# Editing a minibinder against a Bartonella type IV secretion system protein

The target was a type IV secretion system protein from an unclassified Bartonella.

Target sequence: MRNWLIGARTVYVDMRAEQDLINQTYSMTLPQSPAYRMLVEYHQQNDPYSRSANETVEVQVNAVIAISDDTWQIEWTETTRARTGAVNETKLWQATATVILATPKTEQQMMSNPIGLFVKQFAWTPRL

Starting binder sequence: SEEIRSRQLVRVLEKVVREGGFTDDEIINELMFIAEEPEGLARLLRRAINDPSLPQDVRDLAARILRALKRQMQ

The two are predicted to dock like this:
């Protein structure tokens, strides 16, 4: 679970490393699900490749809590830095994520997530 | 909790037993999403091995995966 969250929220300057993190998160996200649509929309509005020109985001996972047989709570801290290294923001976040065991349907899914544990729904919010 | 994580791990092991054809590395990688850390995975696998309520094939798979995990941790 932590690696799904880290790949979704981390912003690196190294474009290959950033692409690997993004690909990791999408490989664990159920295609054609609410979670997949939300990630695509989030990354369209908050494009990590555009953001990395001006900032980095470091993710520190503080807790990963199995709430039920299919639902997880994740708590993390984001540190946003300017390219100079100066800290612009430190923010606490939380998410809930629902998972499903599903049979991968494409060869690419079978290669990247053959057992088929996927995130199908999530919500995240900053902590006040 | 450990109990909830244990049930989630068992569901994955039951799918692996039922469907077959997965490598030890594929199983470990998937179970890491539940356990988060190698030591945590080893603990959950030992719990499954020692659970008499589980089918023997599930318990045997847990033992196989624990052995494979220990080799990776060396």
């Amino acid at each position: 679970m932590r690696n799904w969250l880290i790949g979704a929220r981390t912003v690196y300057v190294d474009m290959r490393a950033e692409q690997d993190l993004i690909n990791q998160t999408y490989s664990m996200t159920l295609p054609q699900s609410p979670a997949y649509r939300m990630l695509v929309e989030y990354h369209q509005q908050n494009d990590p490749y555009s953001r990395s020109a001006n900032e980095t985001v470091e993710v520190q996972v503080n807790a990963v809590i199995a709430i039920s047989d299919d639902t997880w709570q994740i708590e993390w801290t984001e540190t946003t830095r300017a390219r100079t290294g100066a800290v612009n923001e430190t923010k606490l976040w939380q998410a809930t994520a629902t998972v499903i065991l599903a049979t991968p349907k494409t060869e690419q899914q079978m290669m990247s997530n053959p057992i088929g544990l996927f995130v199908k729904q999530f919500a995240w919010t900053p902590r006040l | 909790s450990e109990e909830i994580r244990s049930r989630q791990l068992v569901r994955v092991l039951e799918k692996v037993v039922r469907e077959g054809g997965f490598t030890d590395d594929e199983i470990i990688n998937e179970l890491m999403f539940i356990a988060e850390e190698p030591e945590g995975l080893a603990r959950l696998l030992r719990r499954a091995i020692n659970d008499p309520s589980l089918p023997q094939d599930v318990r045997d798979l847990a033992a196989r995966i624990l052995r494979a995990l220990k080799r990776q941790m060396q």

All structures and binding effects here were predicted by computation, and none was measured in an experiment.

## Around the target's Ile115 and N-terminus

Step 1 put arginine in place of the binder's Lys15, which lay against target Leu101 and hydrogen-bonded to the backbone of Ala102 and Ile115. Taken on its own, the edit was predicted to disfavor binding strongly, and the starting design remained the incumbent. No reliable bound structure emerged, so contacts could not explain the loss. The broader guanidinium group may have fitted this site poorly.

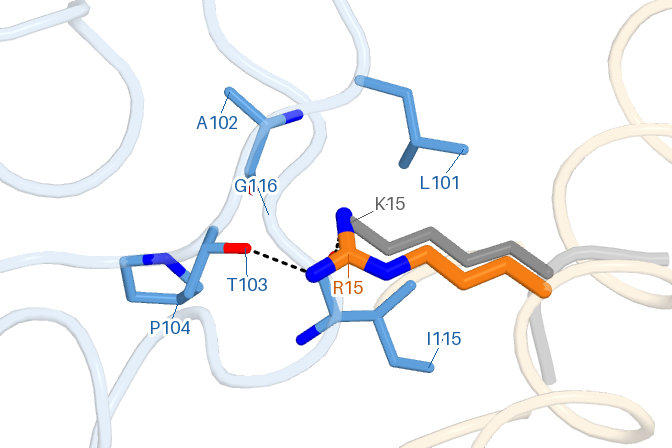
Arginine (orange) in place of Lys15 (gray), with target Leu101, Ala102, Ile115 and their neighbors in blue. Each close-up shows one of several predicted models, with close polar atoms joined by dashes; a bond that most other predictions lack is treated as absent in the text.

Step 2 put tyrosine in place of Phe22, which touched target Pro114 and Ile115, and serine in place of Glu30, which touched target Ile115 and Leu117 and hydrogen-bonded to the latter's backbone. The modeled complex suggested little change in binding, and the incumbent stayed. Tyr22 kept the ring's contacts, Ser30 reached only Ile115, and binder Lys15 traded its backbone bonds for contact with Ile115.

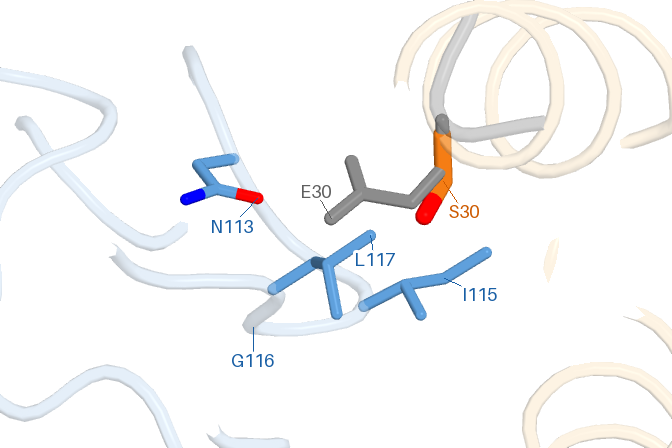
Serine in place of Glu30, near target Ile115 and Leu117.

Step 3 put aspartate in place of Glu36, a loop residue that hydrogen-bonded to the backbone of target Met1 and Arg2, formed a salt bridge with Arg2 and touched Val64. Introducing it raised predicted affinity, and the edit was carried forward. Asp36 retained only the Val64 contact in this model, which did not explain the gain, although its bonds to Met1 and Arg2 appeared in later models.

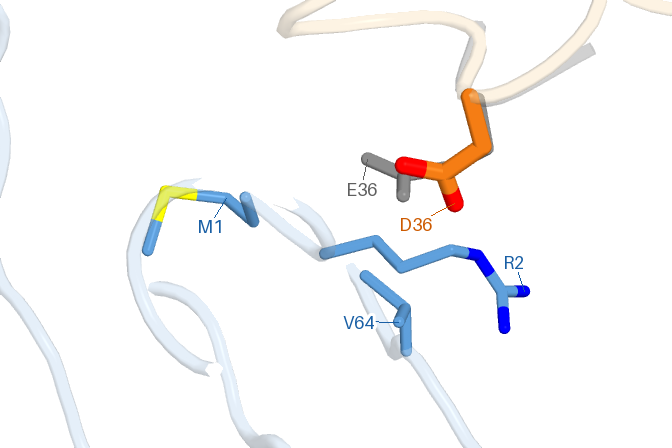
Aspartate in place of Glu36, near target Met1, Arg2 and Val64.

## Contacts with the target's Trp72, Pro114 and Leu117

Step 4 put valine in place of Glu26, which rested on target Pro114, and leucine in place of Ile34, which met target Trp72 and Leu117. Taken together, the edits appeared roughly binding-neutral in the prediction and were not kept. Val26 added contact with target Ile115, Leu34 held both partners, and binder Arg11 stopped packing against target Asp69. Leucine probably supplied much the same nonpolar bulk as isoleucine.

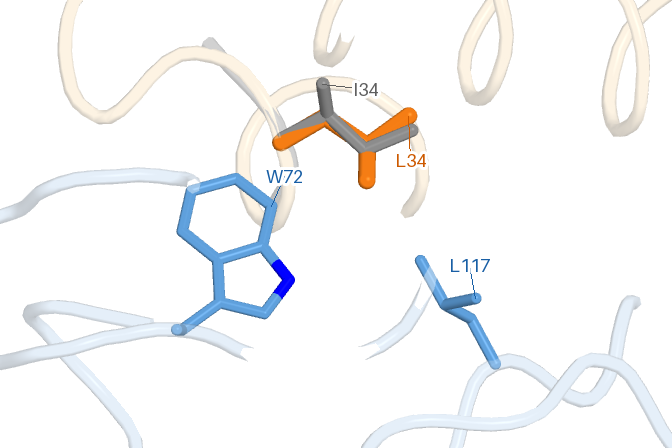
Leucine in place of Ile34, near target Trp72 and Leu117.

Step 5 put glutamine in place of Glu26, beside target Pro114, and isoleucine in place of Leu44, a third-helix residue without lasting target contact. The modeled complex suggested about the same binding as the incumbent, which stayed. Gln26 still touched Pro114 and Ile44 found no partner, so the charge at position 26 seemed dispensable.

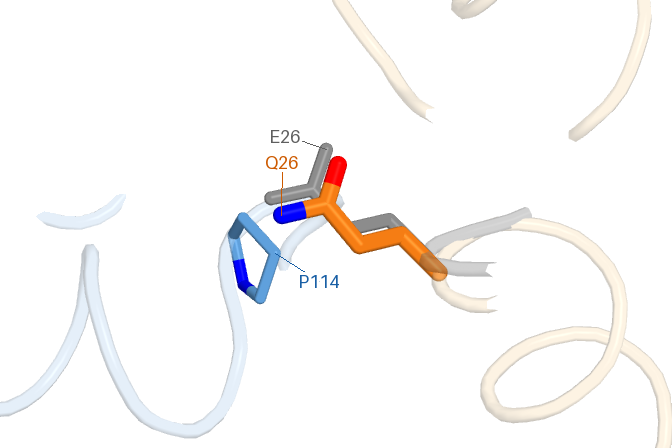
Glutamine in place of Glu26, beside target Pro114.

Step 6 put tyrosine in place of Arg5, a first-helix residue that lay against target Trp72 and hydrogen-bonded to the backbone of Val64. Introducing it lowered predicted affinity, and it was dropped. Tyr5 kept both interactions, touched target Ile65 and Ala66 and bonded to the Ala66 backbone, while binder Ser1 lost its own bond there. That loss, or the removal of a positive charge beside the tryptophan ring, may have outweighed the added contacts.

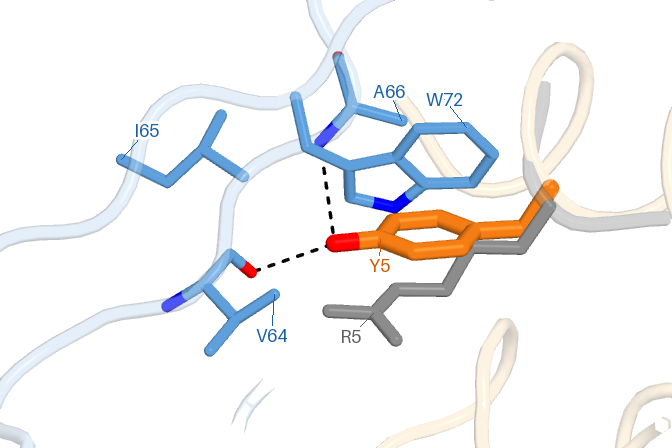
Tyrosine in place of Arg5, near target Val64, Ile65, Ala66 and Trp72.

Step 7 put alanine in place of Glu30, the second-helix residue that reached target Ile115 and Leu117. Taken on its own, the edit was predicted to favor binding, and it joined the incumbent. Ala30 touched only Ile115, while binder Val12 gained contact with Leu117 and binder Ile27 eased away from Ile115. Removing a charge from this nonpolar patch probably helped. Serine had also removed it, but was more polar, less suited to a helix and accompanied by another edit.

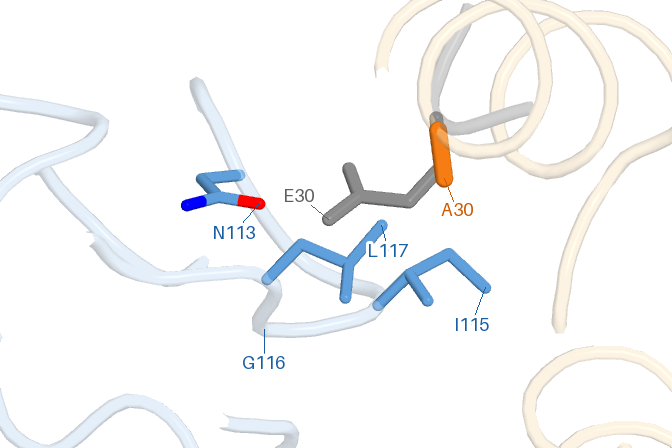
Alanine in place of Glu30, near target Ile115 and Leu117.

## The target's Asp69 loop and nonpolar surface

Step 8 put lysine in place of Arg11, which held target Asp69 through packing, a salt bridge and a bond to its backbone. The modeled complex suggested essentially unchanged binding, and arginine stayed. Lys11 gave up those interactions and only grazed target Leu101. They may have contributed little, perhaps because binder Arg7 could also pair with Asp69.

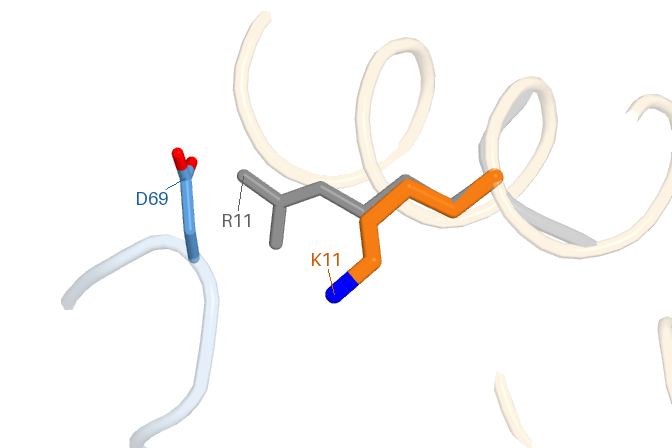
Lysine in place of Arg11, with target Asp69.

Step 9 put asparagine in place of Phe33 and valine in place of Ile34. Phe33 sat among target Met1, Met28, Val99 and Leu117, with a main-chain hydrogen bond to Met1, while Ile34 touched Leu117. Introducing the pair lowered predicted affinity, and the incumbent stayed. Asn33 kept only Leu117 and a bond to Met1, and Val34 merely brushed target Trp72. Lost nonpolar packing was the likely cause, though this step could not separate the edits.

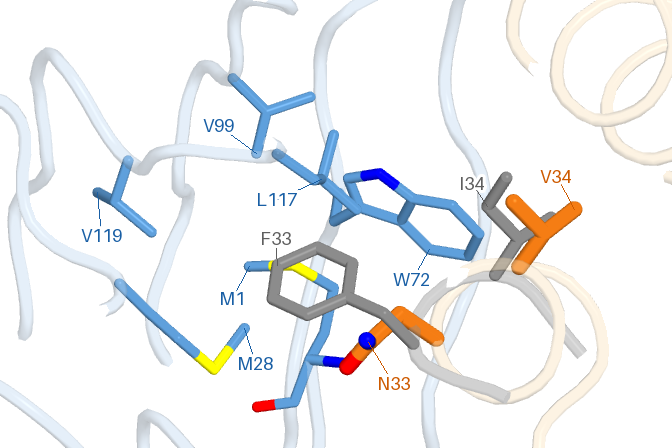
Asparagine in place of Phe33 and valine in place of Ile34, with target Met1, Met28, Trp72, Val99 and Leu117.

Step 10 put alanine in place of Ile4, which touched target Ala66, Ile67 and Ser68, and valine in place of the binder's Ala68, a fourth-helix residue with no persistent target contact. Taken together, the edits were predicted to favor binding, and both were carried forward. Ala4 still met Ala66 and Ser68, and Val68 found no partner. Binder Arg5 gained contact with target Ala66, binder Val12 shifted from target Leu117 to Leu101, and binder Gln8 exchanged a hydrogen bond to target Asp69 for one to Trp72. A smaller residue may have let the first helix settle better, but neither edit was isolated.

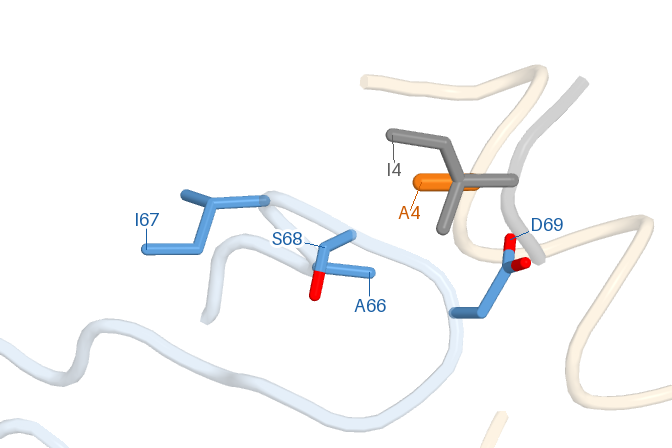
Alanine in place of Ile4, near target Ala66, Ile67 and Ser68.

## The target's Ala66 strand and the surrounding contacts

Step 11 put glutamine in place of Arg5, which bonded to target Val64 and touched Ala66 and Trp72, and tyrosine in place of Phe22, beside target Pro114 and Ile115. The modeled complex suggested much looser binding than the incumbent, and both were dropped. Their packing survived, but the Val64 bond disappeared, as did the bonds from binder Lys15 and Asp36 to the target backbone. Since Tyr22 had seemed tolerated in step 2, losing arginine was the likelier cause.

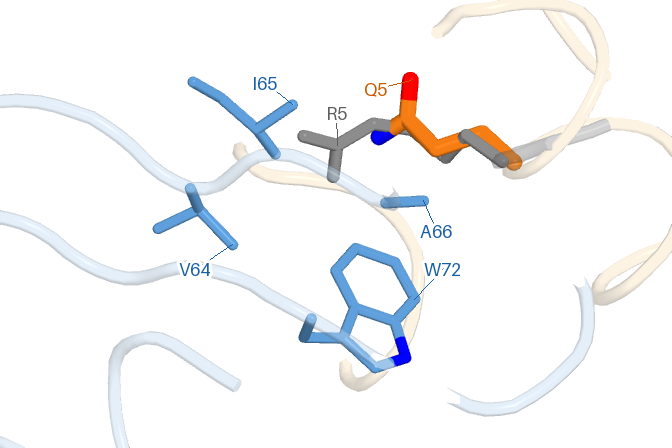
Glutamine in place of Arg5, near target Val64, Ala66 and Trp72.

Step 12 put valine alone in place of Ile34, which now touched target Trp72 and Leu117. Introducing it lowered predicted affinity, so isoleucine stayed. Val34 reached only Trp72, and binder Asp36 lost some contact with target Met1 and Arg2. Valine was probably too short to span a gap that isoleucine and leucine both bridged.

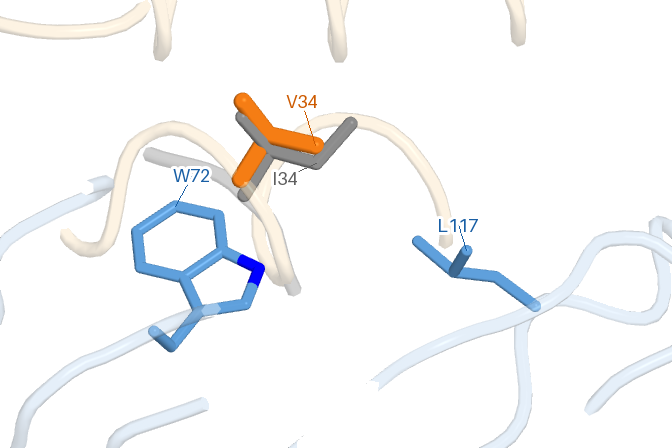
Valine in place of Ile34, with target Trp72 and Leu117.

Step 13 put serine in place of Ala4, next to target Ala66 and Ser68, and leucine in place of Asp36, which bonded to the backbone of target Met1 and Arg2. Taken together, the edits were predicted to disfavor binding strongly and were discarded. Ser4 kept alanine's partners, whereas Leu36 touched only target Val64. Leucine's side chain could not hydrogen-bond, a plausible cause, though serine may have contributed.

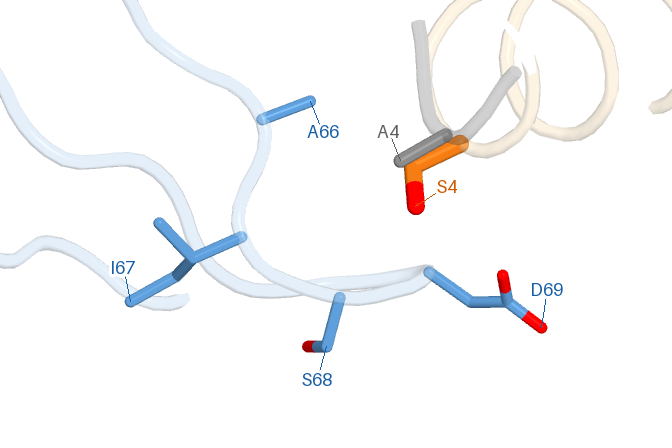
Serine in place of Ala4, near target Ala66 and Ser68.

Step 14 put methionine in place of Glu26, on target Pro114, and proline in place of Glu37, a loop residue without a regular target partner. The modeled complex suggested far looser binding, and the incumbent stayed. Neither position changed partners, but binder Asp36 swapped its bonds to the backbone of target Met1 and Arg2 for a salt bridge with Arg2. Proline's restricted backbone may have distorted the loop, although it was not tested alone.

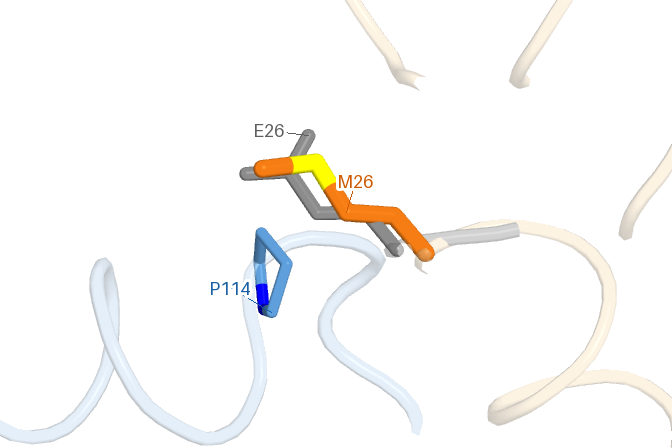
Methionine in place of Glu26, beside target Pro114.

Step 15 put glycine in place of Ala4, which rested against target Ala66 and Ser68. Introducing it lowered predicted affinity, and alanine stayed. Gly4 scarcely reached either partner, though binder Ser1 gained a bond to the Ala66 backbone. Removing the methyl group probably cost both packing and helix stability.

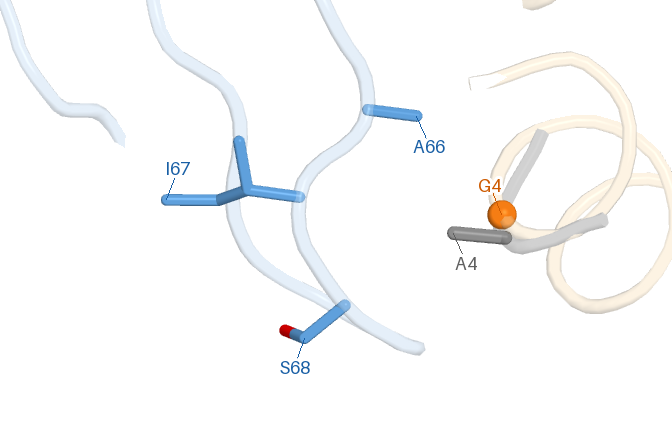
Glycine in place of Ala4, near target Ala66, Ile67 and Ser68.

Step 16 put glutamine in place of Ile27, which only skimmed target Ile115. Taken on its own, the edit was predicted to be about binding-neutral and was not kept. Gln27 made no sustained target contact, and there had probably been little to lose.

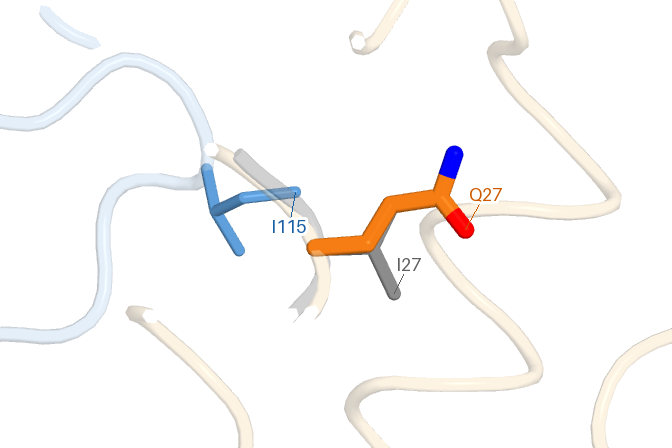
Glutamine in place of Ile27, with target Ile115.

## The whole interface

The best design was the incumbent from step 10, predicted to bind far better than the start. It carried alanine in place of both Ile4 and Glu30, aspartate in place of Glu36 and valine in place of Ala68.

Final binder sequence: SEEARSRQLVRVLEKVVREGGFTDDEIINALMFIADEPEGLARLLRRAINDPSLPQDVRDLAARILRVLKRQMQ

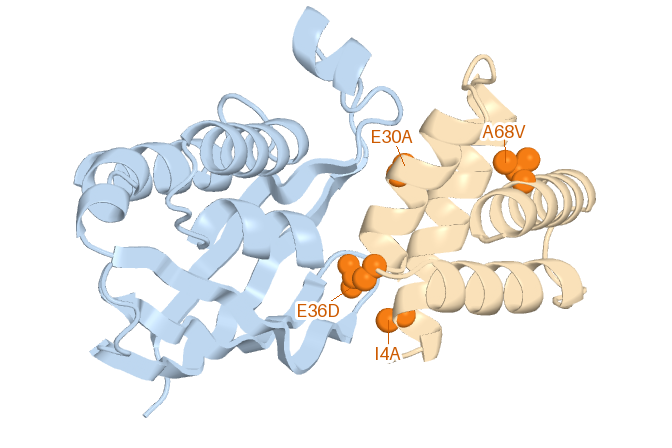
The final complex, with the target pale blue, the binder pale orange and the changed side chains as orange spheres.

On the binder's first helix, the predictions favored alanine at position 4 against target Ala66 and Ser68, arginine at 5 between target Val64 and Trp72, and lysine at 15 beside target Leu101 and Ile115. On the second, they favored nonpolar side chains of matching size: alanine at 30 on target Ile115, isoleucine or perhaps leucine at 34 across target Trp72 and Leu117, and probably phenylalanine at 33. The following loop did best with aspartate at 36, facing the target's N-terminus. Binder positions 11, 26 and 27 tolerated the edits tried.

The predictions argued against glycine at 4, tyrosine at 5, arginine at 15 and valine at 34. On the less certain evidence of paired edits, they also disfavored glutamine at 5, asparagine at 33, leucine at 36 and proline at 37.